The target was the SH2 domain of the human tyrosine-protein kinase Fyn.

Target sequence: WYFGKLGRKDAERQLLSFGNPRGTFLIRESETTKGAYSLSIRDWDDMKGDHVKHYKIRKLDNGGYYITTRAQFETLQQLVQHYSERAAGLCCRLVVPC

Starting antibody Fv, with heavy (HC) and light (LC) chains each numbered sequentially: VH: QVQLQQPGTDLVKPGASVKLSCKASGYTSTFYFTHWVKQRPGQGLEWIGNIFPGVGYINQNEKFKNKATLTVDKSSSTAYMHLSSLTSEDSAVYYCAIWVNGKAYWGQGTTLTVSS VL: DIVMTQSQKFMSTSVGDRVSVTCKASQNDLDFVAWYQQKPGQSPKALIYSISNRDSGVPDRFTGSGSGTDFTLTISDVQSEDLTEYFCEQDESDVHTFGGGTKLEIK

Predicted starting complex, target first:
């Protein structure tokens, strides 16, 4: 699921490709914040249709990661596992890597 | 059971400083932000800031930049808030709160009275 | 800072009614809005996180909704213990802010 330096628009293009279900996701480097990551998720709803939602993953100096201060993770793998089990406030849960 | 223990009351004189404490127990990890919230009598909630243990990563409301200093002692699982140059405007209940595995825990609050 | 506005400071309702508390944000498209209940002399209690997710142990009669700048806490079948104060909060930015509060009173 890690795509490295993939840009926001390229992530949207890949996630919106035919055959990717709702909850297809990837993690990429943030274009705007050095040392941060972005979680990009393909979603669908009646109002917006198919779209991609982007969440900033902040990194703590001591190695932790978080999207909100309500839940922190030691690794990106733990973050992915957590949001794969429950959406927990994201637009949908993580279903399948892109 | 996760609990946050705060002293119930503190009485201080104007111009003094105070260090409020928030001790976490019933949970062995220190992998959480501790948040601080102010509530003046009959008023709403006001977020002061938060601190993550370790290198002391802090986010803070600009209003409190020169009023409140946040620290943490990882070995005792205790967060501290130092309030300086106290005035009657600082008389309030001060809460701490944490989120552990998505669940919120609040201290009972410390009632600070600044009176001559 | 993102300003959260609860335009009604007081609302009257009756046990068994359905009531909606509103909160308006100064910034569009928030994803992380929470709701808290506070009884007199007590600490706040978390009810809703990320717009519509109930915290564990929160009764089903509490529901959160909204999008854009407009967010709502709805209490169906109001109980006597629900006649207290409610606050919204945003945790979208690194600097959190609360709404001014809405107190539910008996009609």

All structures and binding effects here are computed predictions that would still need testing in the lab.

The first design, HC F31T + LC D31E, ranked lower than the starting antibody, which remained the reference. In CDR-H1, HC F31 had covered the target's G64, Q72, F73 and E74, while the small threonine only grazed Q72. In CDR-L1, the longer glutamate kept the salt bridge to target K53 and added a hydrogen bond to Y55. Any gain there may have been outweighed by the lost aromatic surface.

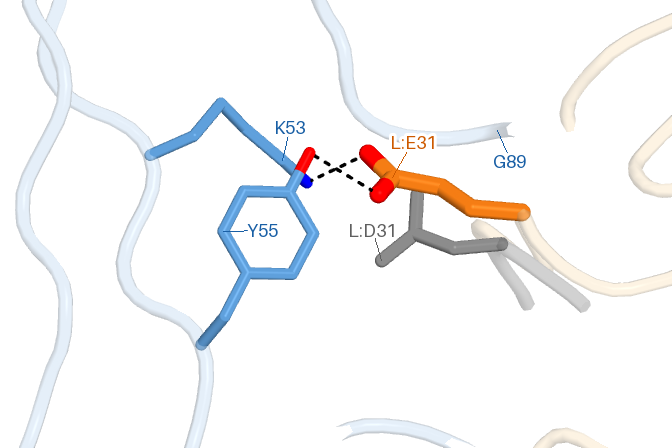
LC D31E beside K53, Y55 and G89, with the old side chain in gray, the new one in orange and target residues in blue. These views use one predicted model apiece and draw its polar contacts as dashes; the text follows the consensus of the predictions, so the two can differ.

HC N50A + LC D94L was far less likely to bind, by the model, and yielded no reliable complex. HC N50 had hardly reached target T69, but LC D94, in CDR-L3, had formed a salt bridge with target R58. Leucine cannot pair with that charge, a plausible cost, although the alanine could also have contributed.

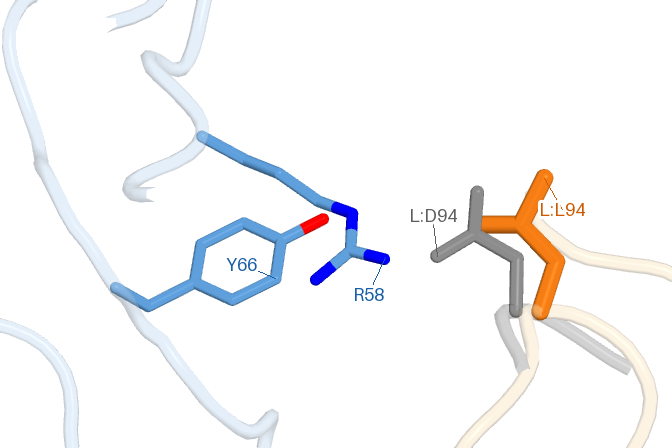
LC D94L laid onto the earlier design's pose, near target R58 and Y66.

The calculation strongly disfavored HC F33K + HC Y57W and could not place the antibody with confidence. HC F33 had nestled against the target's L60, Y66, T69 and Q72, and HC Y57 had rested on L60. A charged lysine seems a poor fit for that partly hydrophobic patch, and tryptophan may have crowded it.

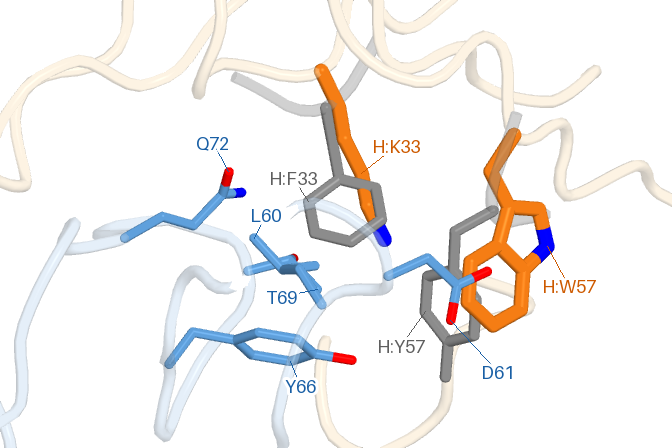
HC F33K + HC Y57W with target L60, D61, Y66, T69 and Q72.

HC V55L + LC F32H ranked much lower, again without a dependable pose. HC V55 had touched target D61, while LC F32 had lain across target Y55, I67 and T68. Histidine is smaller and more polar than phenylalanine and may have covered that surface poorly, but its effect could not be separated from the leucine's.

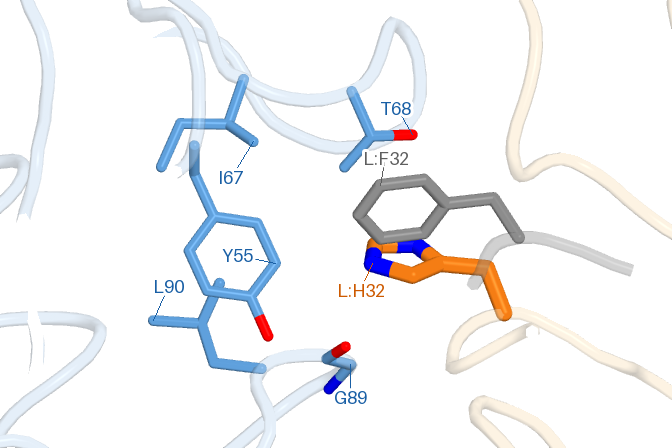
LC F32H with target Y55, I67, T68, G89 and L90.

HC F52Y + HC Y57W was expected to hurt badly, and the binding arrangement was left uncertain. Both original CDR-H2 rings had leaned on target L60, with HC F52 also reaching N62. Enlarging both may have overfilled this space. The tryptophan had now appeared in two poor designs, though never alone.

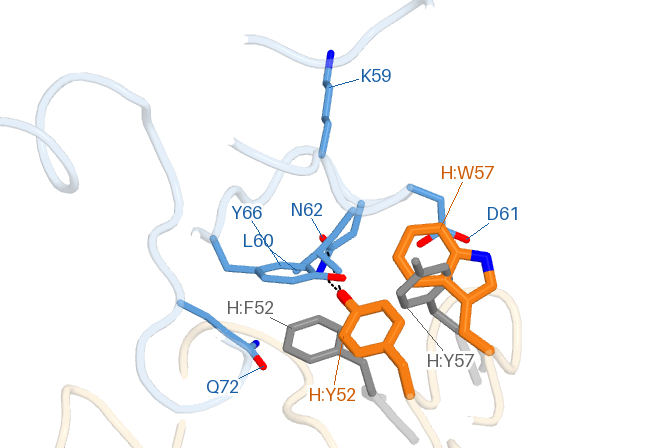
HC F52Y + HC Y57W around target L60, D61, N62 and Y66.

With HC G54Y + LC Y49R, the design ranked lower. The new HC tyrosine lay against target N62, which glycine had only brushed. However, the framework residue LC Y49 had pressed against target R70 and A88, and arginine kept little of that contact. Bringing another positive charge near R70 was probably unhelpful too.

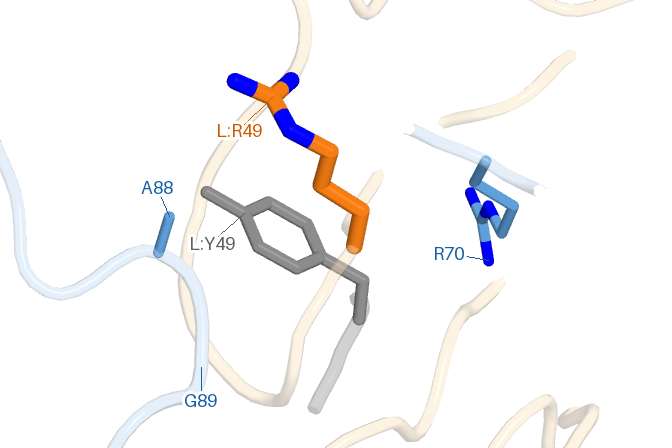
LC Y49R near target R70, A88 and G89.

HC F31V + LC A34W was also disfavored by the calculation. Valine gave up the ring's broad contact, leaving a backbone hydrogen bond to target Q72. Tryptophan, in CDR-L1, reached R70 far more fully than alanine had, but the pose shifted and the HC lost contacts with target D61, N62 and Y66. The added bulk may have pushed the antibody out of position.

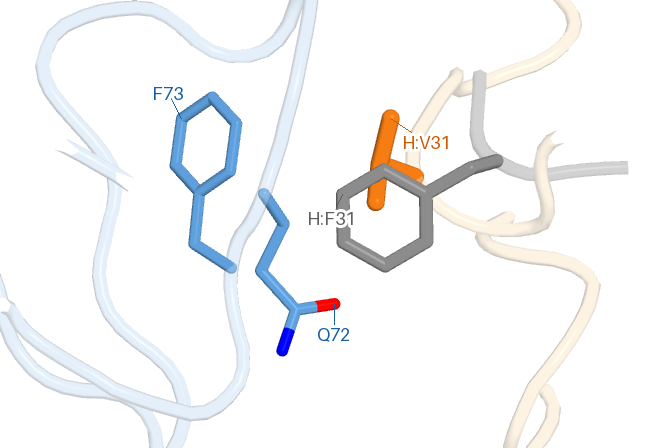
HC F31V near target Q72 and F73, with the old binder laid onto the new pose.

HC W99N + HC G102L, both in CDR-H3, was expected to help and became the reference. HC W99 had simply rested against target R70, whereas asparagine kept contact and added a hydrogen bond. Leucine reached across the target's R70, H82 and A88, where glycine had offered almost nothing. Polar pairing and newly covered surface could each have contributed.

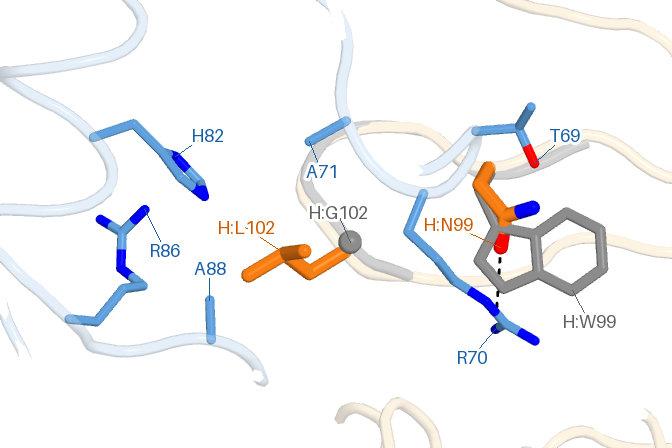
HC W99N + HC G102L with target T69, R70, H82 and A88.

Against this new reference, HC F33H + HC P53G ranked far lower. Histidine formed a hydrogen bond with target Q72 but let go of L60. Glycine lost the backbone hydrogen bond that HC P53 had made to target N62, and may have loosened CDR-H2. Nearby, HC Y57 came away from target D61 and Y66.

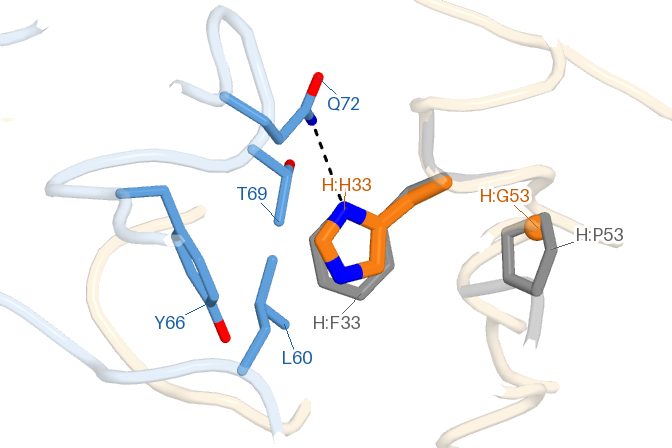
HC F33H + HC P53G with target L60, Y66, T69 and Q72.

The model rated HC N99Q + LC S50N less likely to bind. The longer glutamine hydrogen-bonded to target T69 instead of R70. In CDR-L2, asparagine kept serine's contact with target G89 and added a hydrogen bond to the A88 backbone. Meanwhile, LC E89 lost its salt bridge to target R70 and HC L102 left target H82, which may have cost more than the new bonds returned.

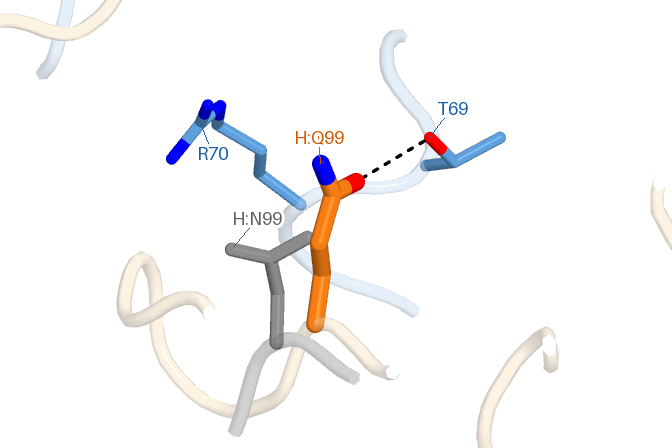
HC N99Q beside target T69 and R70.

HC L102Y + HC A104E was favored by the calculation and took over as the reference. Tyrosine kept leucine's contacts, extended to target A71 and hydrogen-bonded to target Y83. Glutamate turned alanine's glancing contact with R70 into a salt bridge, although HC N99 lost its hydrogen bond there. A broader ring and a complementary charge both appeared to suit this site.

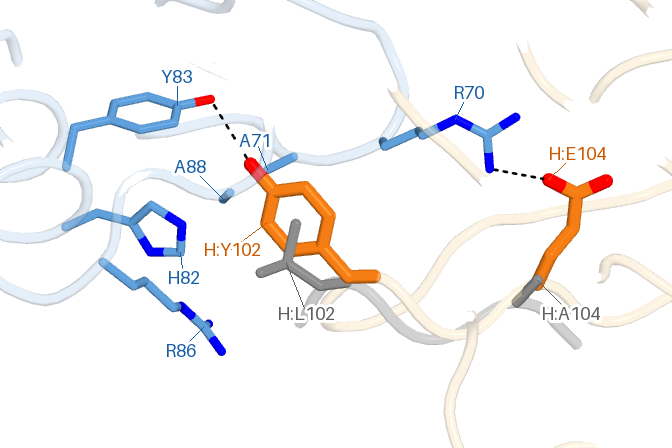
HC L102Y + HC A104E with target R70, A71, H82, Y83 and A88.

HC Y57H + HC Y102F left the ranking about level, so the reference stayed. Histidine retained tyrosine's contacts with target L60 and D61 and its hydrogen bond to Y66. Phenylalanine could not hydrogen-bond to target Y83, but it lay against that residue, covered the same patch and gained a backbone hydrogen bond with R70. This suggested that the ring at HC 102 mattered more than its hydroxyl.

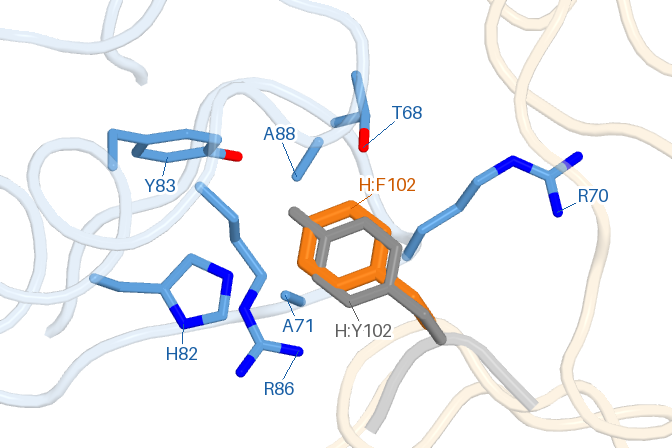
HC Y102F with target R70, A71, H82, Y83 and A88.

HC F33Y + LC H96L was expected to hurt considerably. The added hydroxyl bonded to target Y66, but the ring lost Q72, and HC Y57 lost its own hold on Y66. The two binder tyrosines may have competed for that partner. In CDR-L3, leucine made no lasting contact where histidine had skimmed target T69.

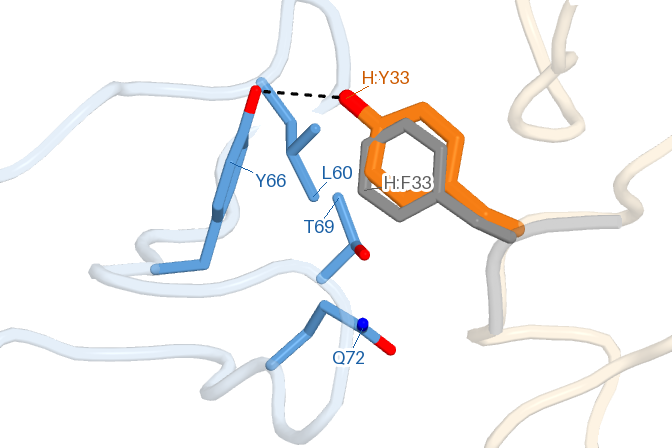
HC F33Y with target L60, Y66, T69 and Q72.

HC F52Y + LC H96Y ranked lower. The LC tyrosine turned histidine's faint contact with target T69 into a hydrogen bond. The HC tyrosine, however, kept only L60 of the phenylalanine's L60 and Q72 contacts, and HC F31 came off target Q72, F73 and E74. Disturbing these neighboring rings was a plausible cause.

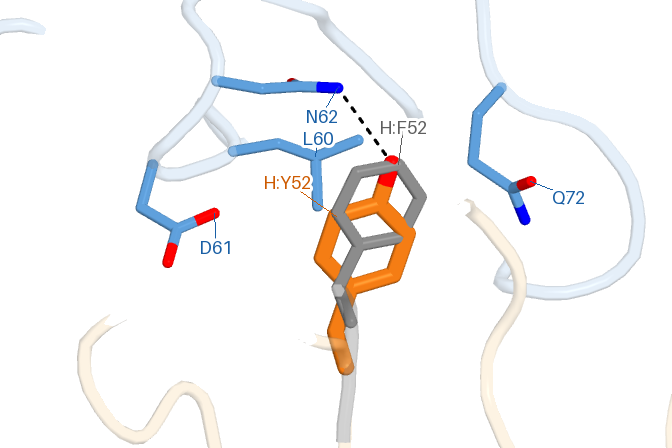
HC F52Y with target L60, D61, N62 and Q72.

The calculation showed no real preference for HC Y32H + HC Y57H, and it was not carried forward. At HC 32, in CDR-H1, either ring only skirted target Q72. HC H57 again preserved contact with target L60 and the hydrogen bond to Y66, while also bonding to D61. A smaller polar ring therefore seemed acceptable there.

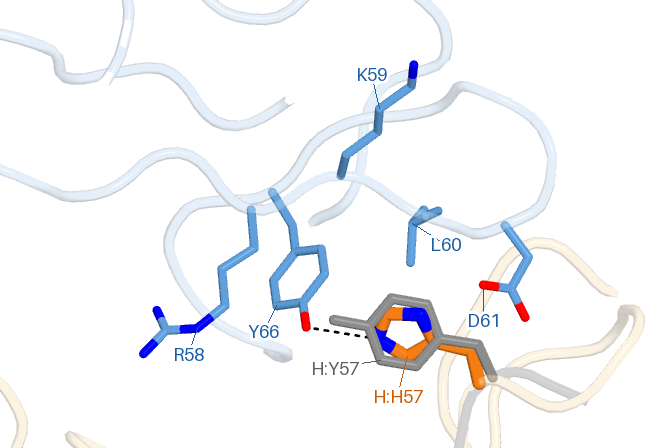
HC Y57H with target L60, D61 and Y66.

HC V55T + HC Y102D was much less likely to bind, by the model. Threonine kept valine's contact with target D61 and added N62, though HC Y57 lost Y66. Aspartate abandoned the patch the tyrosine had covered and only brushed target R70 and R86. Even near these arginines, a short acid was apparently no substitute for a large hydrophobic surface.

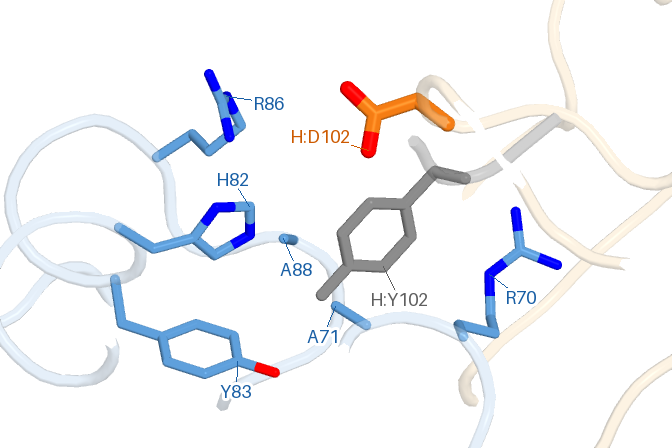
HC Y102D with target R70, H82, Y83, R86 and A88.

The best design was thus the reference carrying HC W99N + HC G102Y + HC A104E, all in CDR-H3. It ranked far higher than the start, with a confidently predicted interface.

Final sequence: VH: QVQLQQPGTDLVKPGASVKLSCKASGYTSTFYFTHWVKQRPGQGLEWIGNIFPGVGYINQNEKFKNKATLTVDKSSSTAYMHLSSLTSEDSAVYYCAINVNYKEYWGQGTTLTVSS VL: DIVMTQSQKFMSTSVGDRVSVTCKASQNDLDFVAWYQQKPGQSPKALIYSISNRDSGVPDRFTGSGSGTDFTLTISDVQSEDLTEYFCEQDESDVHTFGGGTKLEIK

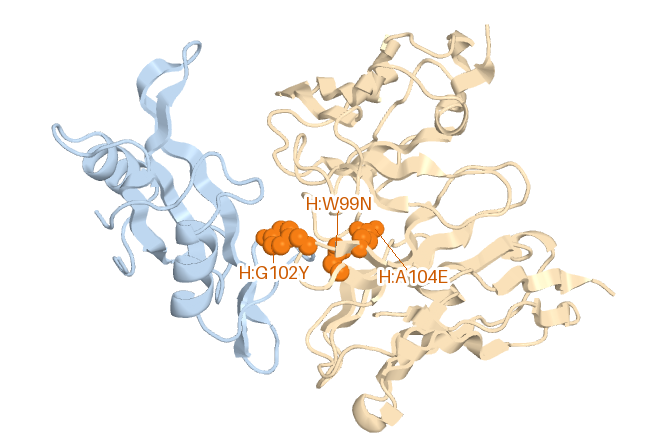
The final complex, with the target in pale blue, the binder in pale orange and side chains that differ from the start as orange spheres.

Because replacements came in pairs, the lessons for single positions remain inferences. Above all, the predictions favored surrounding target R70 with acids at HC E104, LC E89 and LC D91, a hydrogen bond from LC Y36, and close contact from LC Y49 and a compact HC N99. Beside it, they favored tyrosine or phenylalanine at HC 102 to cover the target's A71, H82, Y83 and A88.

The favored designs also kept phenylalanines at HC 31, 33 and 52, spread over the target's L60, Y66 and Q72 to E74, and tyrosine or histidine at HC 57 to hydrogen-bond with target Y66. LC F32 covered target Y55, I67 and T68, while LC D31 and LC D94 paired with target K53 and R58.

The predictions argued against shrinking HC F31, making HC F33, HC F52 or LC F32 more polar, and putting tryptophan at HC 57 or LC 34. They likewise disfavored designs that removed the acid at LC 94, placed arginine at LC 49 or put aspartate at HC 102. An extra hydrogen bond was generally not expected to make up for lost aromatic contact or a broken salt bridge.